# Fitting a helical minibinder to a response regulator

A methionine flanked by two glycines sits on a strand of our target, a DNA-binding response regulator from Bacteroidota. Aromatic and charged side chains surround it. What should a three-helix, 74-residue minibinder offer such a surface?

Target sequence: MKINCIAIDDEPLALDIIREYCGKTPFLNLLQTFDNAIDTLEYLRNNKVDLILLDIQMEELTGIQLLNALKVRPFVILTTAYDAYALQGFDLDVADYLLKPISFERFLRAVDKVYDRMLNEGNPPSEKPQSAVTADSNVKDFFFVKTETRVEKVRASEVLYVEGMGDYWRIVTPSRRIMTLMNARGIEDVLPEPKFCRVHKSYFVAIDKIDFVERRHIKIADRTIPVSDTYQKNFFDIIEGKR

Starting binder: MTEEQREFMRQAMDFMAVIDNAEPDKMTPEERERYEQIQEEAMDAADLPPEERRRRVDELIAELAAIVRRAQAR

Co-folded model of the target and the binder:
């Protein structure tokens, strides 16, 4: 399987780096690069694209406005220079964020996530049971959170972790990163308690999504989350079966 | 949403974008400890008056980004 991708960046050197990295990555097929949003939108209307590598700071049309103009949305990986405030006013649902200058290892890890998601979605269902085998239909498995632009429905079973800074919390699922304004009590109230545990003043984790724990650090998906002293006893009591 | 809330939201998004690019396995032990401490200090900074909070959070973002970039360069 190959991922058909495009890249959009108004810096020629950035596109050169992306071309190099795509050339080193056997499962990527870089269809075309663009330096402006108009040509990109025309291409997307006429061509199937699985992944967009998008610079959010393009001068002619912000990368965020490009995302909002799409009717059919491929996977998106954003690139950012950190020093720009390009994300104000938007609720972004992207596969990954890459900080410039982008290393090949970081690039490969981002595109590997997209590859894995496409493998899971590309399986044809002939007799594939709906997740009803694993679902408890008697228990409400979703909640709503307000973002700057809309109220988002979030399926609790998809949440990996929730990370905070002040009263801003980001709910992270495999496919979405949802930013909400809510205090920590509000986060506790919406998360189903036996499934989620606070492990740090800035983190809640989904217990059933933990890959492993090593030296008071939780590995979950591609993140390493610390367990702080304050939360350590409760967390280890839960995972060791003591509550 | 107030202008102060919008500014803090922008700072939070910037902070989290830097976290998304962190590679703790490539950090020295001293860098990793500071990386983790910065996250606690950023949460605590929310209690500061708005002008002081803005300056403090910008300092934390810059320090975090420097750690992340040094680790990536290895």
């Amino acid at each position: 399987m190959k991922i058909n991708c495009i890249a959009i960046d108004d810096e020629p050197l950035a596109l050169d780096i992306i071309r190099e990295y795509c050339g080193k990555t056997p499962f990527l097929n870089l269809l075309q690069t663009f330096d402006n949003a108009i040509d990109t939108l025309e291409y997307l209307r006429n061509n199937k694209v699985d992944l967009i590598l998008l610079d959010i700071q393009m001068e002619e049309l912000t990368g965020i406005q490009l995302l909002n103009a799409l009717k059919v949305r491929p996977f998106v990986i954003l690139t950012t220079a950190y020093d720009a405030y390009a994300l104000q006013g938007f609720d972004l649902d992207v596969a990954d964020y890459l900080l410039k200058p982008i290393s090949f290892e970081r690039f490969l890890r981002a595109v590997d996530k997209v590859y894995d998601r496409m493998l899971n979605e590309g399986n044809p269902p002939s007799e594939k049971p709906q997740s009803a085998v694993t679902a408890d239909s008697n228990v409400k498995d979703f909640f709503f959170v307000k973002t700057e632009t809309r109220v988002e429905k979030v399926r609790a079973s998809e949440v990996l972790y929730v990370e905070g800074m002040g009263d801003y919390w980001r709910i992270v699922t495999p496919s979405r990163r949802i930013m909400t304004l809510m205090n920590a009590r509000g986060i506790e109230d919406v998360l189903p308690e036996p499934k989620f545990c606070r492990v740090h003043k800035s983190y809640f984790v989904a217990i059933d999504k933990i890959d492993f724990v090593e030296r008071r650090h939780i590995k979950i998906a591609d993140r390493t989350i610390p367990v702080s002293d304050t939360y350590q006893k409760n967390f280890f009591d839960i995972i060791e079966g003591k509550r | 949403m107030t202008e102060e809330q919008r500014e803090f939201m922008r700072q939070a998004m910037d902070f989290m974008a830097v976290i998304d690019n962190a590679e703790p396995d490539k950090m020295t032990p001293e860098e990793r400890e500071r990386y983790e401490q910065i996250q606690e200090e950023a949460m605590d900074a929310a209690d500061l008056p708005p002008e002081e909070r803005r300056r403090r959070v910008d300092e934390l973002i810059a320090e975090l980004a420097a750690i992340v970039r040094r680790a990536q360069a290895r």

Every structure and binding effect described here is predicted by computation, and none is measured in a laboratory. Each trial is compared with the reference, the best design so far. Mutations always belong to the binder, and residues numbered above 74 belong to the target.

## Trial 1: E23I/K26E/A42V

Q: In a binder loop, Glu23 and Lys26 form salt bridges with target Arg109 and Glu105, respectively. Ala42 in helix 2 grazes Met165. What does E23I/K26E/A42V do?

A: Predicted affinity decreases sharply. The variant has no reliable modelled placement, so its contacts are unknown. Removing one charge and reversing another may disrupt both bridges, but the three mutations cannot be separated.

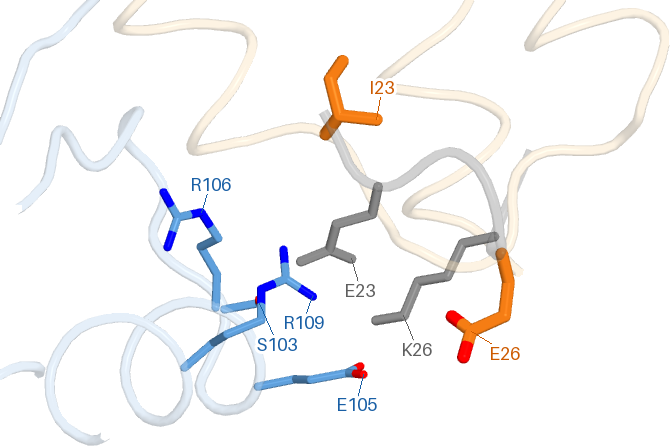
E23I/K26E overlaid on the reference pose near Glu105 and Arg109, with old side chains gray, new ones orange and target residues blue. The close-ups each come from a single predicted structure, whose polar contacts are dashed; a bond that most other predictions lack is treated as absent in the text.

## Trial 2: I19L

Q: Ile19 in helix 1 lies at the fringe of target Glu163, Tyr203 and Arg223. Does moving its branch point with I19L matter?

A: Predicted affinity is essentially unchanged, and the reference stays. Leucine makes the same marginal contacts, suggesting a loose fit here.

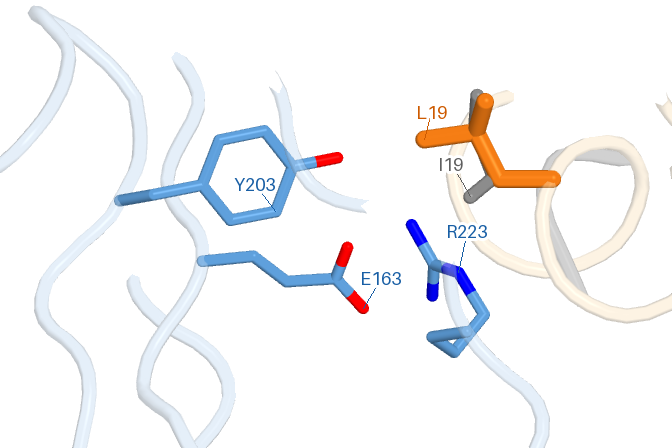
I19L beside target Glu163, Tyr203 and Arg223.

## Trial 3: F8M/M16F/I19V

Q: Along helix 1, Phe8 rests on target Met165, Gly166 and Tyr168, Met16 covers Glu163, Gly164, Arg170 and Met179, and Ile19 is peripheral. How does F8M/M16F/I19V fare?

A: Predicted affinity increases, and this becomes the reference. Phe16 keeps the old contacts and adds Met165, Met8 retains Tyr168, and Val19 stays peripheral. A broad, rigid ring may cover the strands better, although its contribution is not isolated.

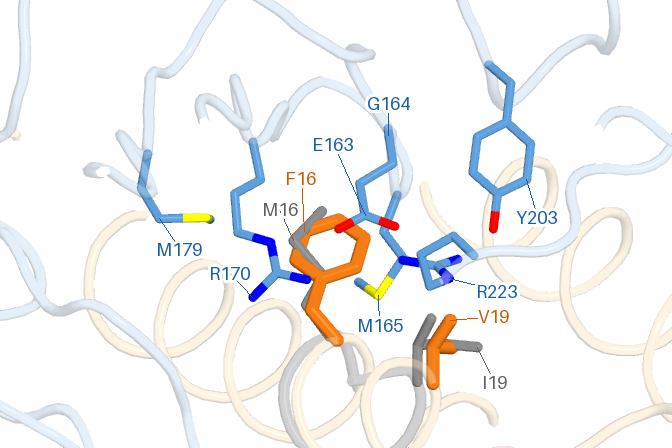
M16F/I19V with target Glu163, Gly164, Met165, Arg170, Met179 and Tyr203.

## Trial 4: D14E

Q: Asp14 in helix 1 leans against target Tyr85. What follows when D14E lengthens it by one carbon?

A: The mutation is predicted to be harmless, but is not kept. Glu14 touches Tyr82 instead, while binder Arg6 loses its bridge to Glu148 and other packing appears. The changes may roughly cancel.

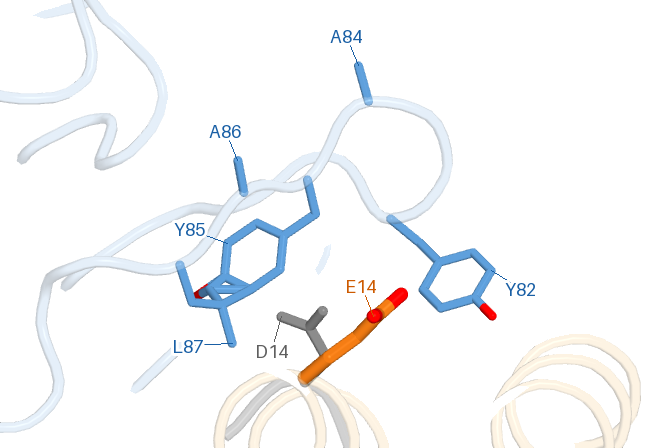
D14E near target Tyr82 and Tyr85.

## Trial 5: F16T/K26M

Q: Binder Phe16 spreads across the target strands, and Lys26 pairs with Glu105. What do you expect from F16T/K26M?

A: Predicted affinity decreases greatly. Thr16 reaches only Arg170, and uncharged Met26 cannot form the salt bridge. Small, polar threonine probably leaves the strands poorly covered, though either mutation could contribute.

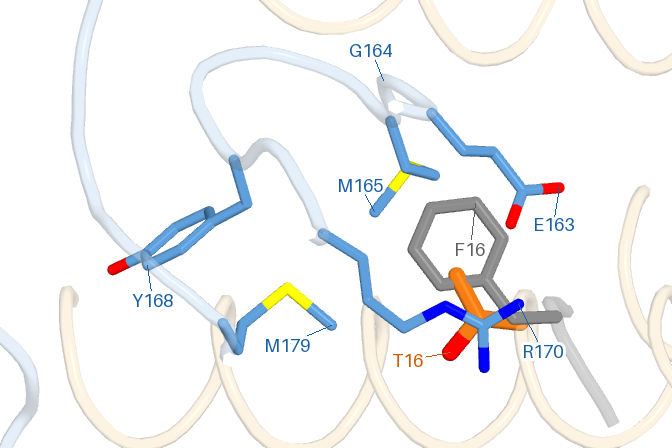
F16T facing target Glu163, Met165, Arg170 and Met179.

## Trial 6: E40Q/A42V

Q: In helix 2, Glu40 contacts target His200 and Ala42 contacts Met165. Where does E40Q/A42V lead?

A: The pair is predicted to be harmful. Both contacts survive and Gln40 adds Lys201, but binder Gln5 loses its hydrogen bond with Tyr168. Local contacts do not explain the decline; valine's weaker preference for helices is one possibility.

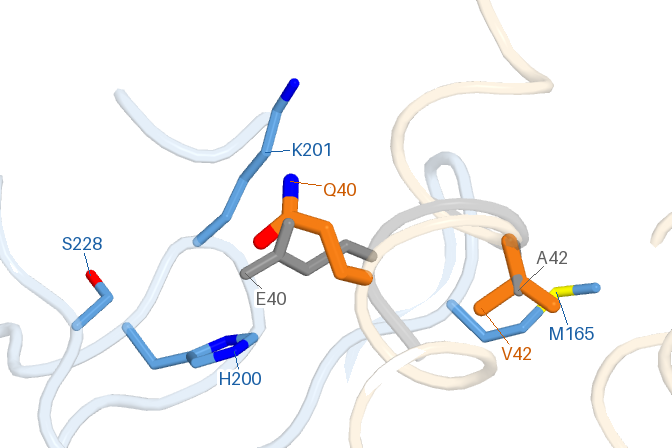
E40Q/A42V beside target Met165, His200 and Lys201.

## Trial 7: R10F/Y35H/I61Q

Q: Arg10 in helix 1 brushes target Gln88, Tyr35 in helix 2 has no stable partner, and Ile61 in helix 3 meets Tyr82. What about R10F/Y35H/I61Q?

A: Predicted affinity holds about level, so the reference stands. None of the new side chains consistently touches the target, suggesting that these positions contribute little.

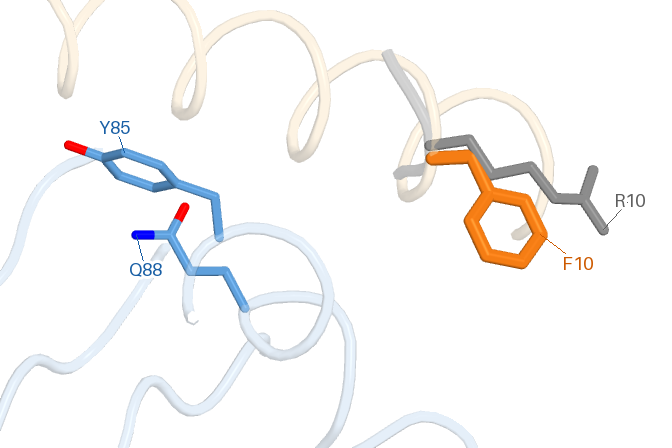
R10F near target Tyr85 and Gln88.

## Trial 8: V19T/E40W/M43T

Q: Binder Val19 skims target Glu163, and Glu40 meets His200. Met43 in helix 2 nestles among Gly164, Met165, Gly166, Trp169, Lys201 and Ser202. What happens with V19T/E40W/M43T?

A: Predicted affinity decreases. Thr19 hydrogen-bonds to Glu163 and Thr43 to Ser202, while Trp40 shifts to Lys201. However, Thr43 no longer reaches the glycines, Met165 or Trp169. The new hydrogen bonds may not repay that lost packing.

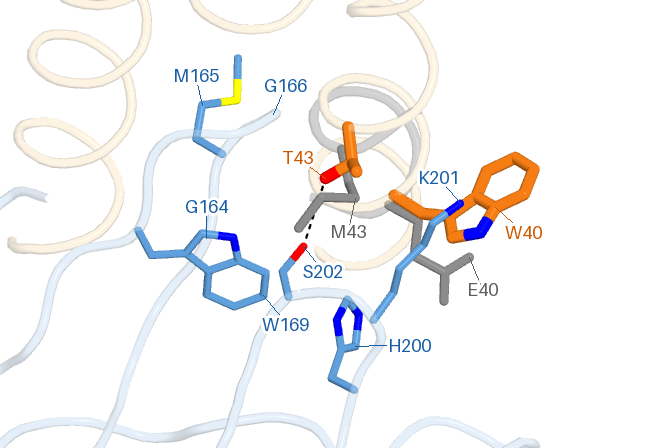
E40W/M43T among target Met165, Trp169, His200, Lys201 and Ser202.

## Trial 9: E23Q

Q: The binder's loop residue Glu23 pairs with target Arg109 but also sits near negatively charged Glu105. What does neutralizing it with E23Q do?

A: Little changes in predicted affinity, and the mutation is not retained. Gln23 only grazes Ser103, Glu105 and Arg109. Losing an attraction and a repulsion together may balance out.

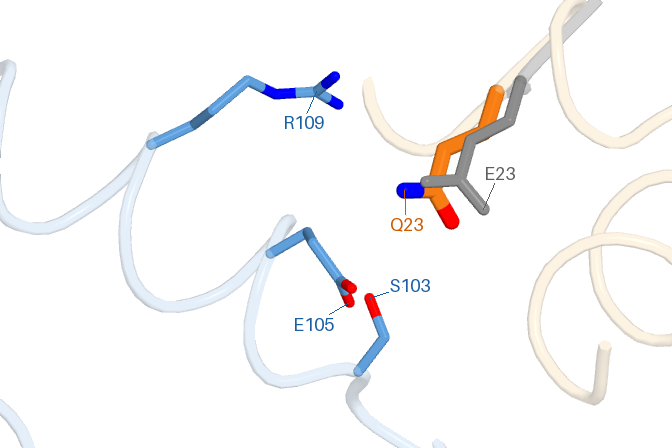
E23Q beside target Ser103, Glu105 and Arg109.

## Trial 10: D20S/A62F/A65N

Q: Asp20 in helix 1 forms salt bridges with target Arg170, Arg177 and Arg223. Ala62 and Ala65 in helix 3 lie against Tyr82. How does D20S/A62F/A65N compare?

A: It is predicted to be very harmful, and no trustworthy pose emerges. Serine cannot balance the arginines' charge, and the larger residues may crowd Tyr82. Either could explain the result.

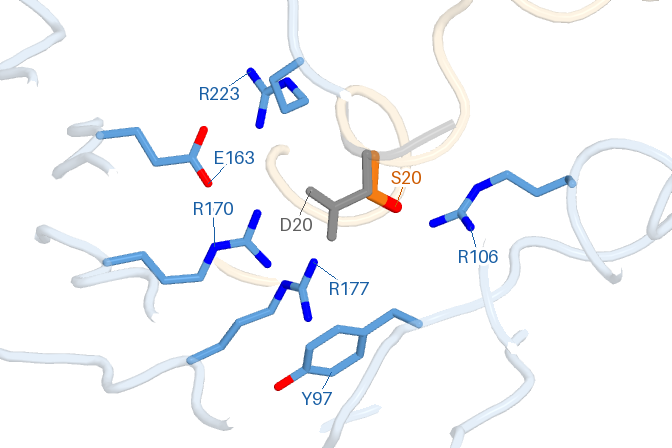
D20S overlaid on the reference pose among target Arg170, Arg177 and Arg223.

## Trial 11: E23D/M43H

Q: Binder Glu23 still bridges to target Arg109, and Met43 occupies the hollow by Trp169. What comes of E23D/M43H?

A: The pair is predicted to be helpful and is carried forward. His43 packs against Trp169 and hydrogen-bonds to Ser202 and the backbones of Gly164 and Gly166. Asp23 loses the bridge. Histidine seems the likelier contributor, but this trial cannot establish that.

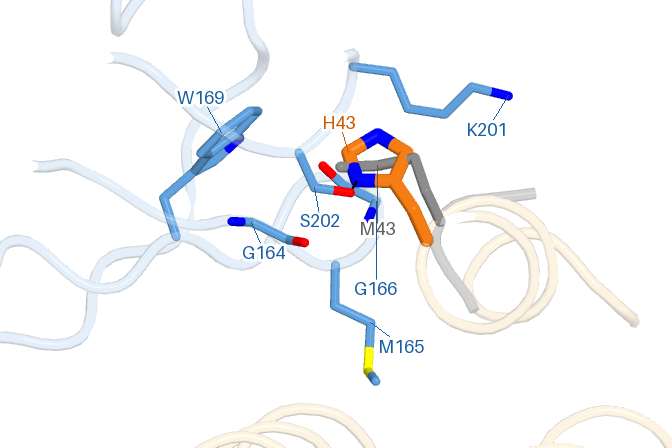
M43H among target Gly164, Gly166, Trp169 and Ser202.

## Trial 12: D25Q/Q72M

Q: Asp25 in the binder loop has no lasting target contact, and Gln72 in helix 3 just reaches Pro101. What is the effect of D25Q/Q72M?

A: There is a large decrease in predicted affinity. Met72 gains packing against Leu99 and Pro101, while helix 1 loses contacts, including the Arg6 bridge to Glu148. These changes do not readily explain so large an effect.

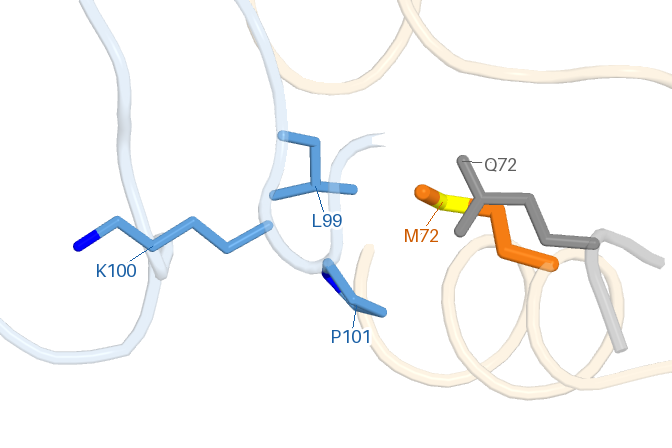
Q72M near target Leu99, Lys100 and Pro101.

## Trial 13: F16Y/N21P

Q: Binder Phe16 covers target Glu163, Gly164, Arg170 and Met179. Asn21, late in helix 1, hydrogen-bonds to Arg106 and the backbones of Tyr97 and Leu99. What does F16Y/N21P bring?

A: Predicted affinity decreases, and the pose shifts. Tyr16 hydrogen-bonds to the Gly164 backbone but leaves Met179, while Pro21 holds no target contact. Proline may also distort the helix, so the added hydroxyl cannot be blamed alone.

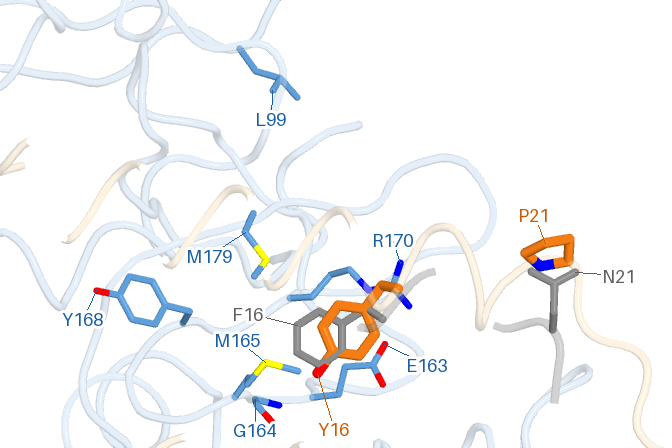
F16Y/N21P with target Leu99, Glu163, Gly164, Arg170 and Met179.

## Trial 14: R69F

Q: Arg69 in helix 3 lies against target Tyr82. How does an aromatic replacement, R69F, perform?

A: This mutation is predicted to be harmful. Phe69 contacts Pro101 instead, and distant binder Met8 loses Met165 and Tyr168. The new contact may come at the expense of how helix 1 sits.

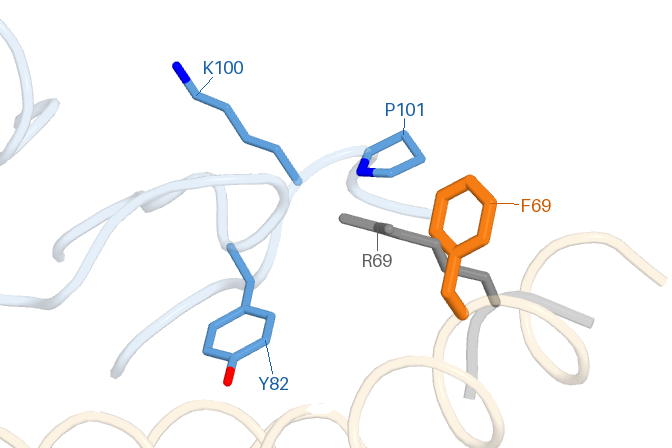
R69F near target Tyr82, Lys100 and Pro101.

## Trial 15: H43F

Q: Binder His43 packs beside target Trp169 and hydrogen-bonds to Gly164, Gly166 and Ser202. What happens when H43F substitutes a nonpolar ring?

A: Predicted affinity increases, giving a new reference. Phe43 packs against Gly164, Met165, Gly166, Trp169, Lys201 and Ser202, and its backbone hydrogen-bonds to that of Gly166. Glycines leave backbone exposed for a flat ring to cover. Filling this hollow appears to matter more than side-chain hydrogen bonding, which also fits the threonine variant.

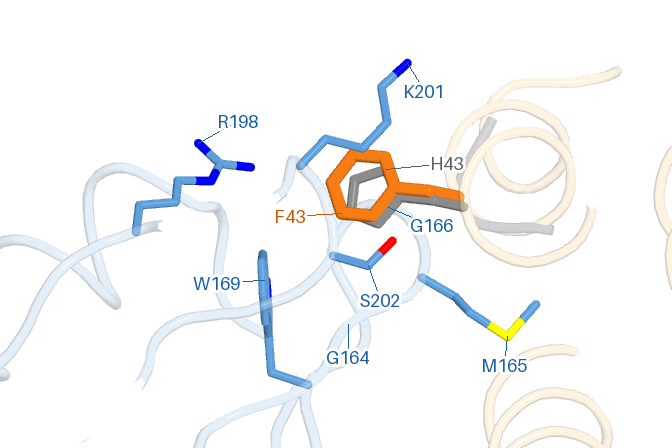
H43F among target Gly164, Met165, Gly166, Trp169, Lys201 and Ser202.

## Trial 16: A12L/Y35H/D44S

Q: Ala12 in helix 1 lightly touches target Met165, Tyr168 and Met179. In helix 2, Tyr35 brushes Thr224 and Asp44 pairs with Lys201. What do you predict for A12L/Y35H/D44S?

A: Predicted affinity decreases steeply. Leu12 packs against its neighbors, but binder Met8 and Phe16 lose Met165, suggesting crowding. Ser44 also gives up the salt bridge. His35 has no persistent contact and appears in the neutral trial 7, making it a less likely cause.

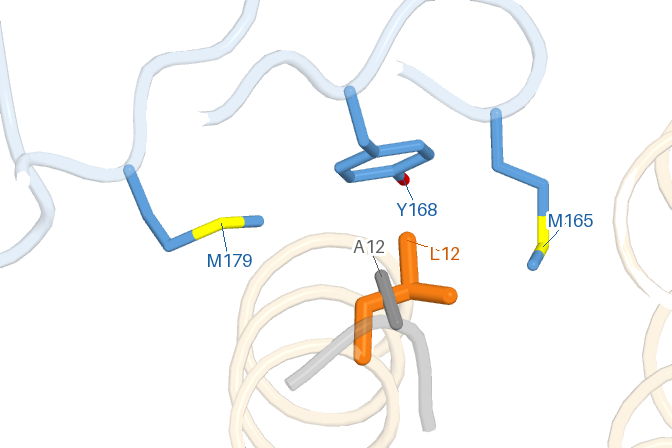
A12L facing target Met165, Tyr168 and Met179.

## Trial 17: M9L/Q37A

Q: Met9 in helix 1 stretches across target Tyr168, Met179, Thr180 and Leu181, while Gln37 in helix 2 has no regular partner. How does M9L/Q37A turn out?

A: The pair is predicted to be harmful. Leu9 keeps Tyr168 and Met179 and adds Gly89, but loses Thr180 and Leu181. Ala37 stays off the target. Methionine's longer, flexible chain may follow this surface better.

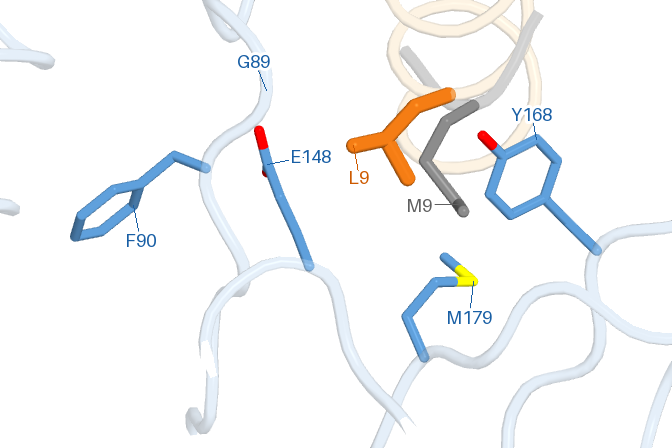
M9L near target Gly89, Tyr168 and Met179, with the old binder overlaid on the new pose.

## The resulting design: F8M/M16F/I19V/E23D/M43F

The best design comes from trial 15 and builds on trials 3 and 11. Its predicted affinity is far higher than the starting binder's, and its interface is modelled with confidence.

Final binder: MTEEQREMMRQAMDFFAVVDNADPDKMTPEERERYEQIQEEAFDAADLPPEERRRRVDELIAELAAIVRRAQAR

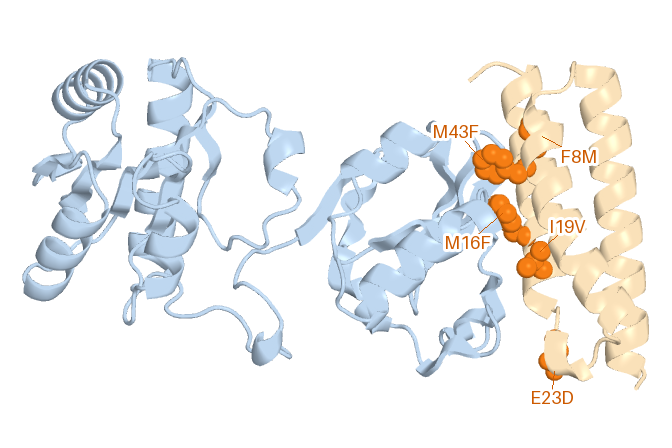
The final complex, with the target pale blue, the binder pale orange and side chains that differ from the start as orange spheres.

## What does this target want?

The predictions favor nonpolar rings at binder positions 16 and 43, covering the strand around target Met165. Evidence is clearest for Phe43, which is tested alone; position 16 always changes alongside others. Around these rings, the favored design has flexible methionines at 8 and 9 against Tyr168, and small alanines at 12 and 42.

The models also favor keeping acidic Asp20 facing target Arg170, Arg177 and Arg223, and Asp44 facing Lys201, although both inferences rest on combined mutations. Positions 14, 19 and 23 tolerate conservative changes.

Within the same limits, the predictions argue against small polar residues at 16 or 43, extra bulk at 12 or 42, proline at 21 and loss of the positive charge at 26. They also discourage hydrophobic extensions from helix 3 toward target Pro101, which coincide with lost contacts along helix 1.